Q: What surface of the target does the binder cover?

A: A patch of strands and loops, edged by helix, on a bacterial jacalin-type lectin domain-containing protein. All structures and binding outcomes here are computed, not measured.

Q: The target sequence is: MTISLKPIAQAKPSLSVLALDSEGLRVVNKSTGATRAIAFGTKEADVVSILTNLRGKPRNRGVNQECGAGPLGFASWADGLSLQFNKGRFAGWKVDGRSQGANKLTTIDGVGTGSTRTQLNKAYTVKVSQSSLGTEFSAGSLGGLLSGSKPADRVTSLWSGITCFFR
The starting antibody Fv is: VH: EVKLVESGGGLVQPGGSLKLSCAASGIDFTSPLQSWVRQTPEKRLEWVAYIMAIEDLKYYPDTVKGRFTISRDNAKNSLYLQMSSLRSEDTAMYYCARDMSRSSARLYLDVWGAGTTVTVSS VL: DIQMTQSPSSLSASLGGKVTITCKASQDIDKELAWYQHKPGKGPRLLIQYGSTLRPDIPSRFTGSGSGRDYSFSISNLEPEDIAIYYCLQPYDRRTFGGGTQLEIK

Modelled complex:
Amino acid sequence: MTISLKPIAQAKPSLSVLALDSEGLRVVNKSTGATRAIAFGTKEADVVSILTNLRGKPRNRGVNQECGAGPLGFASWADGLSLQFNKGRFAGWKVDGRSQGANKLTTIDGVGTGSTRTQLNKAYTVKVSQSSLGTEFSAGSLGGLLSGSKPADRVTSLWSGITCFFR
Amino acid sequence: EVKLVESGGGLVQPGGSLKLSCAASGIDFTSPLQSWVRQTPEKRLEWVAYIMAIEDLKYYPDTVKGRFTISRDNAKNSLYLQMSSLRSEDTAMYYCARDMSRSSARLYLDVWGAGTTVTVSS
Amino acid sequence: DIQMTQSPSSLSASLGGKVTITCKASQDIDKELAWYQHKPGKGPRLLIQYGSTLRPDIPSRFTGSGSGRDYSFSISNLEPEDIAIYYCLQPYDRRTFGGGTQLEIK
Repeated sequence: MTISLKPIAQAKPSLSVLALDSEGLRVVNKSTGATRAIAFGTKEADVVSILTNLRGKPRNRGVNQECGAGPLGFASWADGLSLQFNKGRFAGWKVDGRSQGANKLTTIDGVGTGSTRTQLNKAYTVKVSQSSLGTEFSAGSLGGLLSGSKPADRVTSLWSGITCFFR
Repeated sequence: EVKLVESGGGLVQPGGSLKLSCAASGIDFTSPLQSWVRQTPEKRLEWVAYIMAIEDLKYYPDTVKGRFTISRDNAKNSLYLQMSSLRSEDTAMYYCARDMSRSSARLYLDVWGAGTTVTVSS
Repeated sequence: DIQMTQSPSSLSASLGGKVTITCKASQDIDKELAWYQHKPGKGPRLLIQYGSTLRPDIPSRFTGSGSGRDYSFSISNLEPEDIAIYYCLQPYDRRTFGGGTQLEIK
């Protein structure tokens, strides 16, 4: 049974890249361009296994008991990627742009932390507002923070799905 | 609504070159998967190139690798196919296609142009 | 490359009837299969993605099913506007189309 969990990407780790997605994550084969969705709702063990094979074990794992939506499991990596799990199922992700290497994580559209507002607007229809978190934007199911509201200001955080914020 | 319009097709001799263009109009031009697909005179569909924004990854089948180059200009909302060393078997209707869906299954090329004809003959 | 074997290559059926077209992949493609309709003078139209997921503006008389290597596409209650060439596409690894099926209505 577990032999189906030894994807081609495991055998050649430099041949795949993780992409952020508004409905989960995706694994892109760099040689062929094949993509495989890791959708919200996927079992936590499967998501963590896939990501461990691609990018190593999570730096931290646990349960955050104090989220507004109730307890959320999490797994995080040194580059600022954090996944959230609700009742053992993949429910959300966030990238903290302050982390070293965070800007290498992008959507398939090339949007990630470090993207300018101009780049963001070319990829998506974006609504910008001020919130208790700062200059916040939404692009369909994607959300995030900008360093400011000018065209050259940059994405400082990016997320989708259920996230653990205090607003 | 997004529309895709191909241009640059025509008659060319074997060994010649041609550059196809695809202009997108509408409010959401950028797409993670942008492709050129051709329909041969025998009515077979063949992909000939695709490009992703992530890491600017480009892909070609062996039949055109080394002869065709896909590129894009996001400022102009345009996709290009530079074709060189053309052969008679490259004669086809060439379509530009993009995945413009907002779903996680952004693999399926849901918007296509009407095509531009390339004829390679002596 | 993954080979897609589409059958039949042509098909003739009556109005109001039902037709079935099949595609067989040379390997397991985990339901990553689309069905397209192509009419003269237009680009192909995406009907079904992920084996069975119908696009929002496509009538429910179009259906898809299958898994692994074996996939089927059916049109029920045939209408005159269904005259077209139909193709399957696997986007699992690169892009491979089936050979096409010309549908005619008598």
Where do they meet?

A: I call the binder's heavy and light chains HC and LC, numbering each sequentially. HC CDR2 lies across target Val17, Val28 and the Lys30 to Gly33 loop. HC CDR3 reaches target Arg26, Thr35 and Asp109, and LC CDR3 meets target Thr32 and Arg36.

Q: HC Met52 rests on target Val28 and Gly33, HC Arg106 forms a salt bridge with target Asp109, and LC Pro91 has no steady contact. How would you summarise a mutant with HC Met52Arg, HC Arg106Tyr and LC Pro91Arg?

A: Reduced predicted binding, so the starting design stays. No reliable pose emerges. Arginine may suit the nonpolar spot at HC 52 poorly, but any of the three could be responsible.

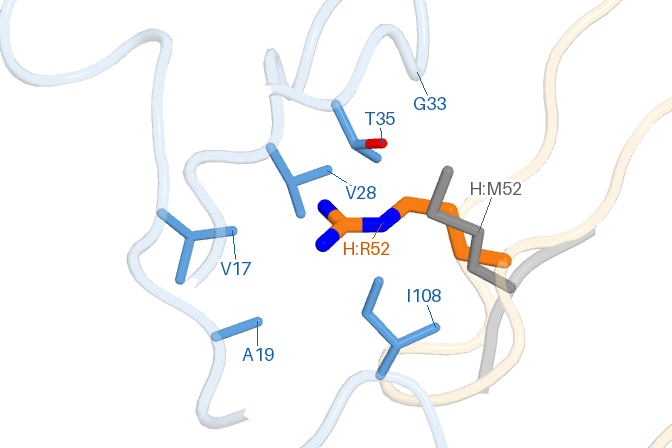
HC Met52Arg overlaid on the earlier pose near target Val28 and Gly33, with the old side chain gray, the new orange and target residues blue. Throughout, dashed lines are the polar contacts of just the one model drawn; the description keeps to bonds found in a majority of the models.

Q: HC Leu107 lies against target Thr35. What happens with HC Leu107Phe?

A: Predicted binding rises sharply, making this the best design so far. Phenylalanine keeps Thr35 and also reaches target Ile108, so the larger ring probably bridges the two. HC Thr30 gains a backbone-to-backbone hydrogen bond with target Lys122, while HC Ile54 loses one with Ile108.

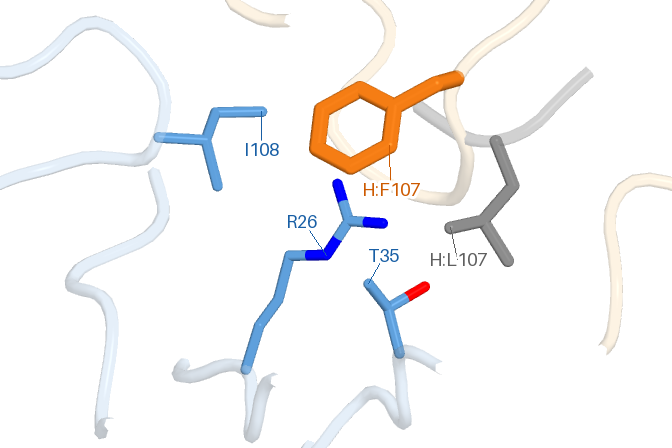
HC Leu107Phe with target Arg26, Thr35 and Ile108.

Q: Say we add HC Ser31Thr, Glu55Asp and Ser103Asn. The old residues respectively graze target Asp109, lean on Val17 and graze Arg26. Gain or loss?

A: A large predicted loss, and we keep none. The complex has no dependable pose. Shorter aspartate might bring its charge too near Val17, though the mutations cannot be separated.

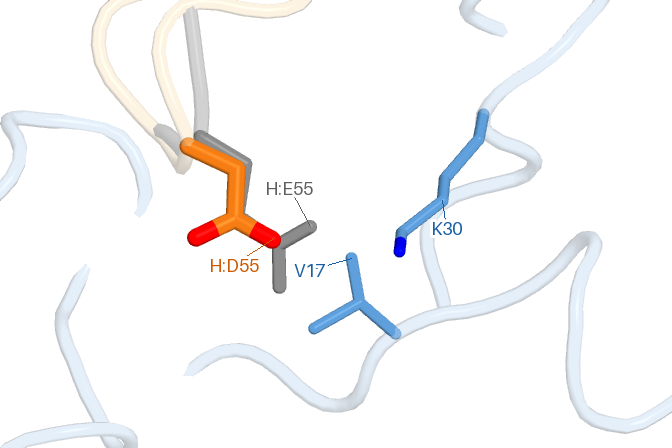
HC Glu55Asp with target Val17 and Lys30.

Q: What is the consequence of HC Glu55Lys alone, at that same contact with target Val17?

A: Enhanced predicted binding, and it is carried forward. Lysine still lies against Val17, so the contacts leave the gain unexplained. Its longer hydrocarbon stem may suit valine better.

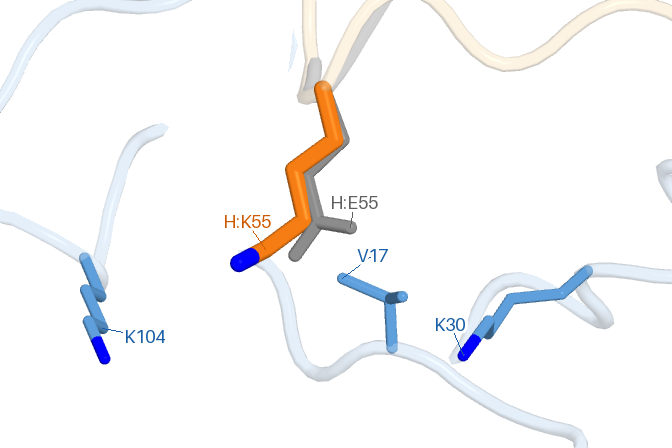
HC Glu55Lys with target Val17, Lys30 and Lys104.

Q: HC Phe107 spans target Thr35 and Ile108. What happens with HC Phe107Met?

A: Binding likely drops steeply, so phenylalanine stays. Methionine loses Ile108 and only brushes target Gly33 and Thr35, although HC Met52 gains contact with Gly33. A slim, flexible chain seems a poor substitute for the broad ring.

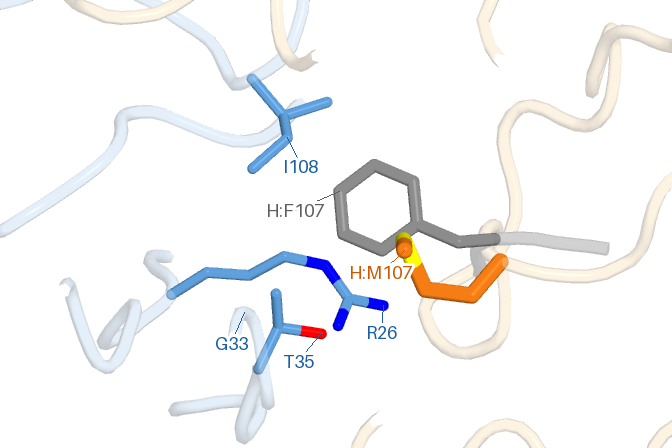
HC Phe107Met with target Gly33, Thr35 and Ile108.

Q: LC Arg55 has no steady contact, and LC Arg94 sits against target Thr32. Do LC Arg55Gln and Arg94Ser bring a gain or a loss?

A: A predicted gain, and both are kept. LC Gln55 stays clear of the target and LC Ser94 just skims Thr32. Meanwhile HC Met52 settles on target Gly33, and HC Lys55 hydrogen-bonds to the target Lys104 backbone. Shedding two positive charges may help against this lysine- and arginine-rich surface.

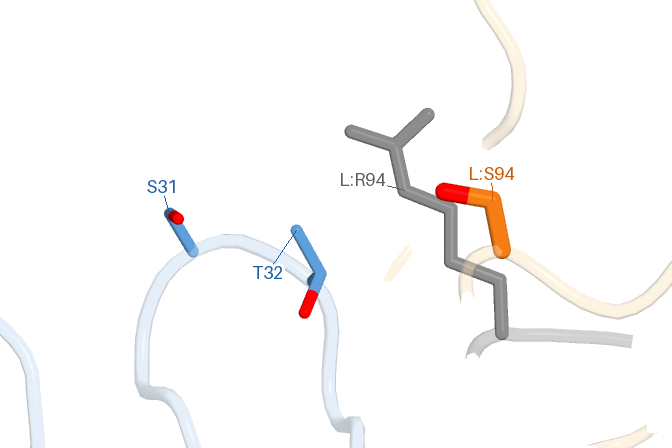
LC Arg94Ser with target Ser31 and Thr32.

Q: HC Leu57 only grazes target Val28. How would you summarise HC Leu57Pro?

A: Greatly reduced predicted binding, so it is dropped. No trustworthy pose remains. With so little contact to lose, leucine may matter for the shape of HC CDR2, which proline could distort.

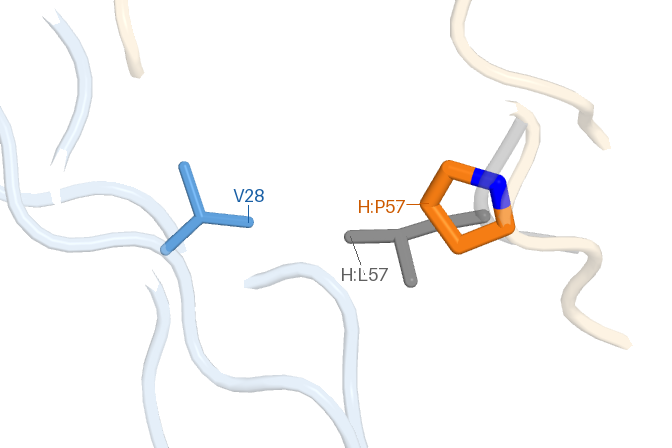
HC Leu57Pro overlaid on the earlier pose near target Val28.

Q: HC Pro32 rests on target Ile108. What happens with HC Pro32Leu plus HC Leu57Asn, replacing the leucine beside target Val28?

A: Binding likely falls a long way, and neither is kept. The pose is again uncertain. Losing proline's rigidity or leucine's nonpolar bulk could each unsettle a loop.

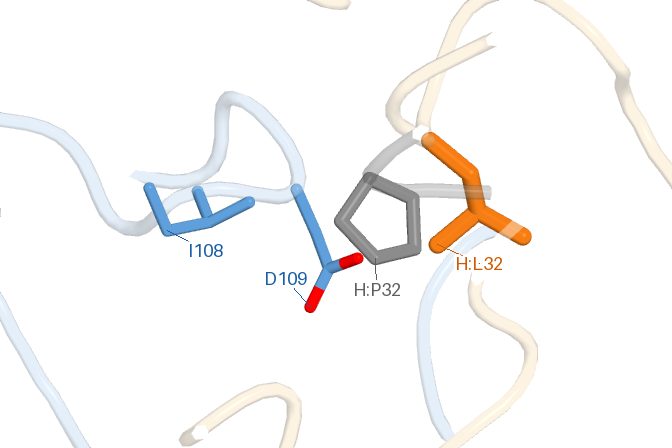
HC Pro32Leu with target Ile108 and Asp109.

Q: HC Ala53 abuts target Asp109, and LC Arg95 brushes target Thr32 and Gly33. Say we make HC Ala53Ser and LC Arg95Lys. Gain or loss?

A: A large predicted loss, so both are discarded. The serine still meets Asp109, and the lysine brushes only Gly33. HC Tyr59 loses contact with target Ser31, and HC Ser104 loses its backbone hydrogen bond to target Arg26. These modest substitutions may shift the whole fit, but which one does so is unclear.

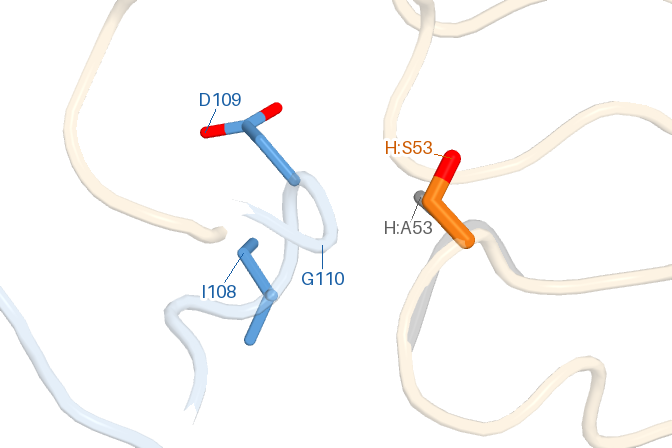
HC Ala53Ser with target Ile108, Asp109 and Gly110.

Q: HC Asp99 and Met100 have no steady contacts, while the HC Ala105 backbone hydrogen-bonds to target Arg26. What is the consequence of HC Asp99Thr, Met100Thr and Ala105Leu?

A: Enhanced predicted binding, and all three join the best design so far. The threonines stay off the target. HC Leu105 lies along target Thr35, Arg36 and Ala37, with backbone hydrogen bonds to Thr35. HC Arg102 now engages target Arg26, Ile108 and Asp109, while LC Tyr92 loses Arg36 and LC Asp93 its hydrogen bond to target Thr32. HC CDR3 appears to reseat along the strand, possibly helped by any of the three.

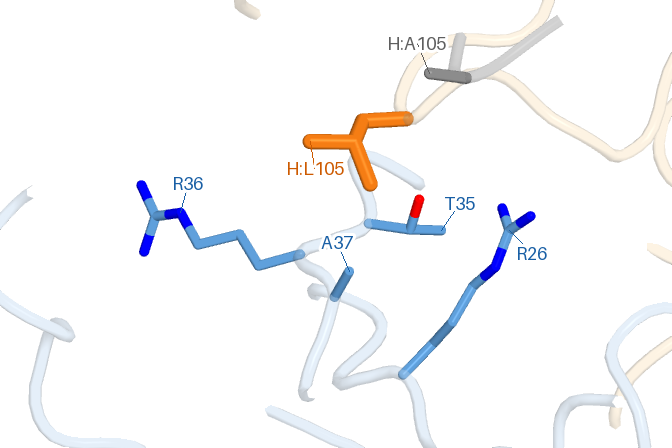
HC Ala105Leu with target Arg26, Thr35, Arg36 and Ala37, the old binder overlaid on the new pose.

Q: HC Phe107 still touches target Thr35 and Ile108. What happens with HC Phe107Met in this altered loop?

A: Binding likely goes down, and phenylalanine remains. Methionine holds Ile108 but loses Thr35. HC Leu105 picks up target Arg26 and LC Tyr92 regains target Arg36, but HC Arg102 loses its hydrogen bond to Arg26, and HC framework residues Asn74 and Asn77 lose theirs to target Lys122. In both settings, methionine seems unable to cover both of the ring's partners.

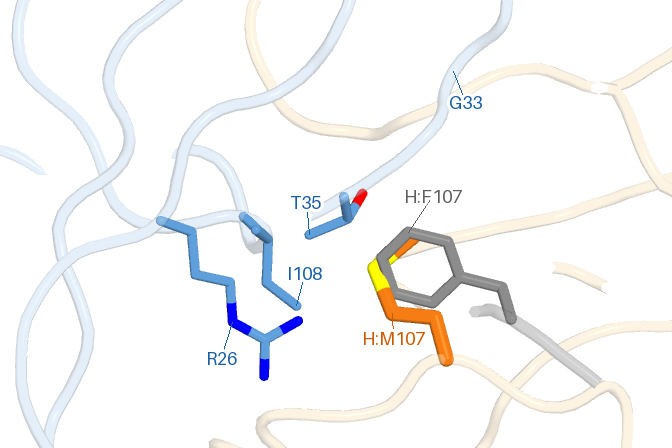
HC Phe107Met with target Arg26, Thr35 and Ile108.

Q: HC Leu57 now lightly touches target Val17, Val28 and Lys30. Would HC Leu57Arg be a gain or a loss?

A: A large predicted loss, so leucine stays. No convincing pose is found. A positive charge beside two valines and a lysine is plausibly unwelcome, and the three replacements together suggest a need for leucine's nonpolar shape.

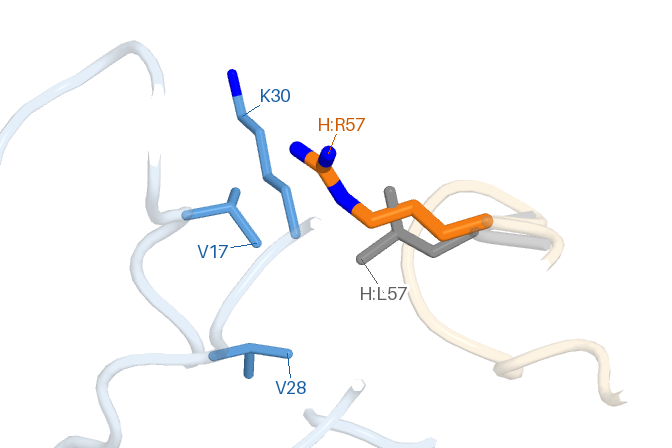
HC Leu57Arg overlaid on the earlier pose near target Val17, Val28 and Lys30.

Q: HC Arg106 now contacts target Ala34 and hydrogen-bonds to the Thr35 backbone, and LC Ser94 skims target Thr32. How would you summarise HC Arg106Tyr with LC Ser94Leu?

A: Enhanced predicted binding, and both are adopted. Tyrosine keeps Ala34 without the hydrogen bond, and leucine brushes target Ser31 and Thr32. The contacts explain little, though extra nonpolar cover may help. When Arg106Tyr appeared earlier, it had different companions and removed a salt bridge to target Asp109, so context may matter.

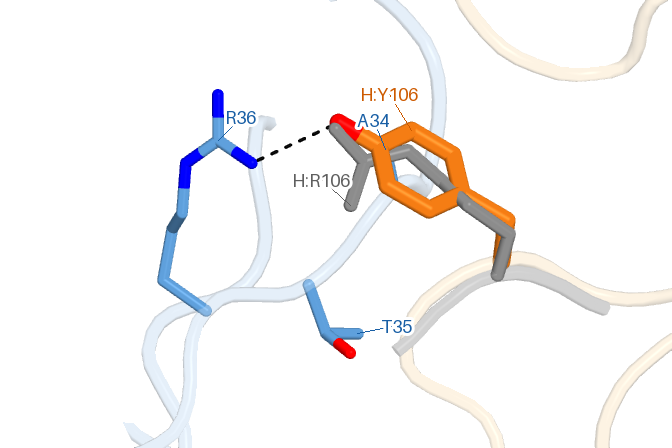
HC Arg106Tyr with target Ala34, Thr35 and Arg36.

Q: HC Tyr59 covers target Lys30 through Gly33, hydrogen-bonding to the backbone at both ends, and HC Pro32 rests on target Ile108. What happens with HC Pro32Phe and Tyr59Asn?

A: Binding likely drops sharply, and neither is retained. The binder has no well-defined pose. Asparagine is probably too small to cover the loop, and phenylalanine may crowd Ile108.

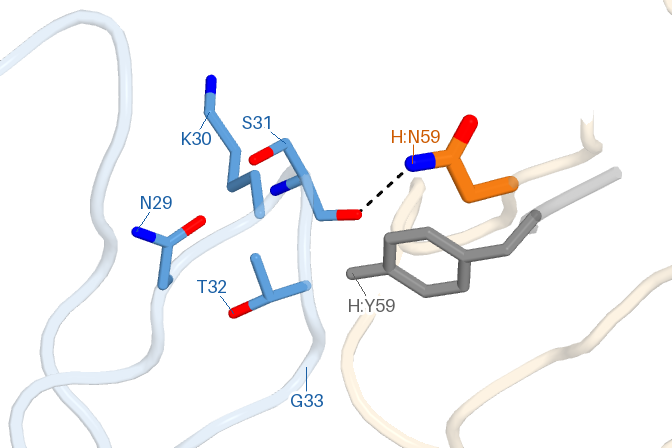
HC Tyr59Asn with target Asn29 through Gly33.

Q: Say we make HC Tyr59His over that same loop, with LC Asp93Leu, whose aspartate grazes target Thr32. Gain or loss?

A: A large predicted loss, so the best design so far stands. Histidine hydrogen-bonds to the backbone of target Lys30 and Ser31 and rests on Ser31 and Thr32, but misses Gly33. LC Leu93 still only grazes Thr32, and HC Leu57 gains contact with Lys30. The smaller ring's reduced reach is a plausible cause, though not isolated.

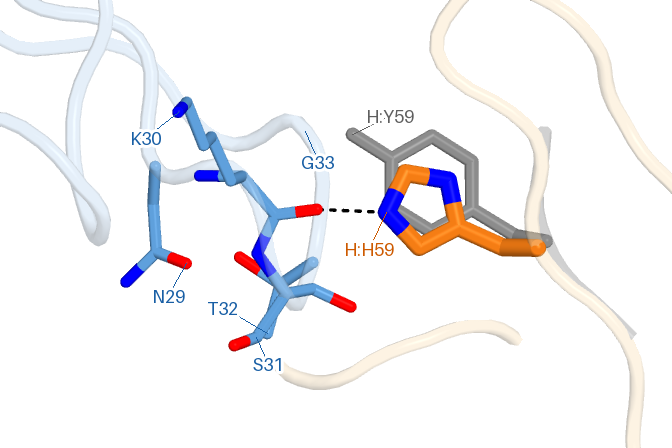
HC Tyr59His with target Asn29 through Gly33.

Q: HC Tyr50 touches target Thr32 and hydrogen-bonds to its backbone. HC Arg102 contacts target Arg26 and Ile108 and forms a salt bridge with Asp109. LC Leu94 brushes target Ser31 and Thr32. What is the consequence of HC Tyr50Pro, HC Arg102Ser and LC Leu94Ser?

A: Greatly reduced predicted binding, and none is kept. Proline makes no steady contact, HC Ser102 keeps Arg26 and Ile108 but loses Asp109, and LC Ser94 skims only Thr32. HC Ile54 and Lys55 leave target Val17, and HC Thr30 leaves target Lys122. New contacts with target Ile3, Lys6 and Lys30 apparently cannot offset the lost anchors.

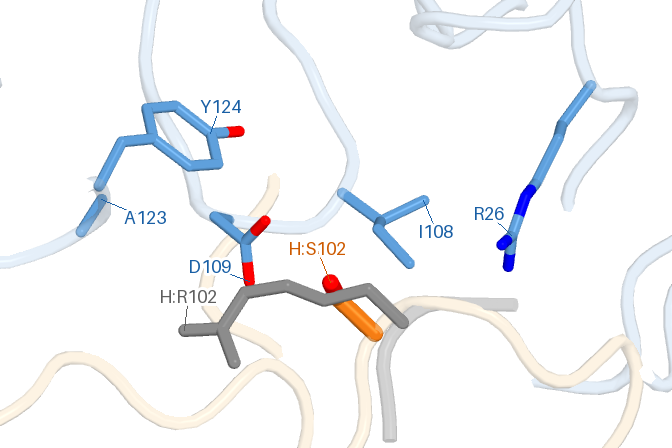
HC Arg102Ser with target Arg26, Ile108 and Asp109.

Q: Which design is best overall?

A: The one carrying HC Glu55Lys, Asp99Thr, Met100Thr, Ala105Leu, Arg106Tyr and Leu107Phe, with LC Arg55Gln and Arg94Leu. It is predicted to bind far better than the start, with a confidently modelled interface.

Its sequence is: VH: EVKLVESGGGLVQPGGSLKLSCAASGIDFTSPLQSWVRQTPEKRLEWVAYIMAIKDLKYYPDTVKGRFTISRDNAKNSLYLQMSSLRSEDTAMYYCARTTSRSSLYFYLDVWGAGTTVTVSS VL: DIQMTQSPSSLSASLGGKVTITCKASQDIDKELAWYQHKPGKGPRLLIQYGSTLQPDIPSRFTGSGSGRDYSFSISNLEPEDIAIYYCLQPYDLRTFGGGTQLEIK

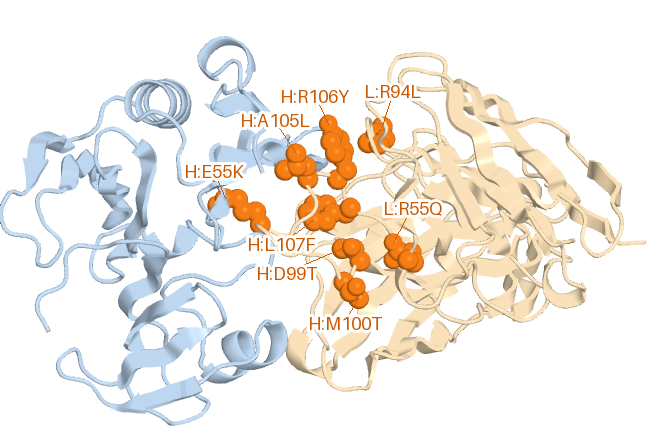
The final complex, with the target pale blue, the binder pale orange and side chains that differ from the start as orange spheres.

Q: What does this target want from a binder?

A: The predictions most clearly favor phenylalanine at HC 107, bridging target Thr35 and Ile108, lysine over glutamate at HC 55 beside target Val17, and leucine at HC 57.

Evidence from combined mutations is less certain. It favors tyrosines at HC 50 and 59 on the target's Lys30 to Gly33 loop, nonpolar HC Met52 on target Val28, and HC Leu105 and Tyr106 along the strand from target Ala34 to Ala37. Around target Ile108 and Asp109, it favors compact HC Pro32 and Ala53, with HC Arg102 supplying a salt bridge.

The predictions argue against methionine at HC 107 and proline or arginine at HC 57, and more tentatively against enlarging HC 32 or shrinking the two CDR2 tyrosines.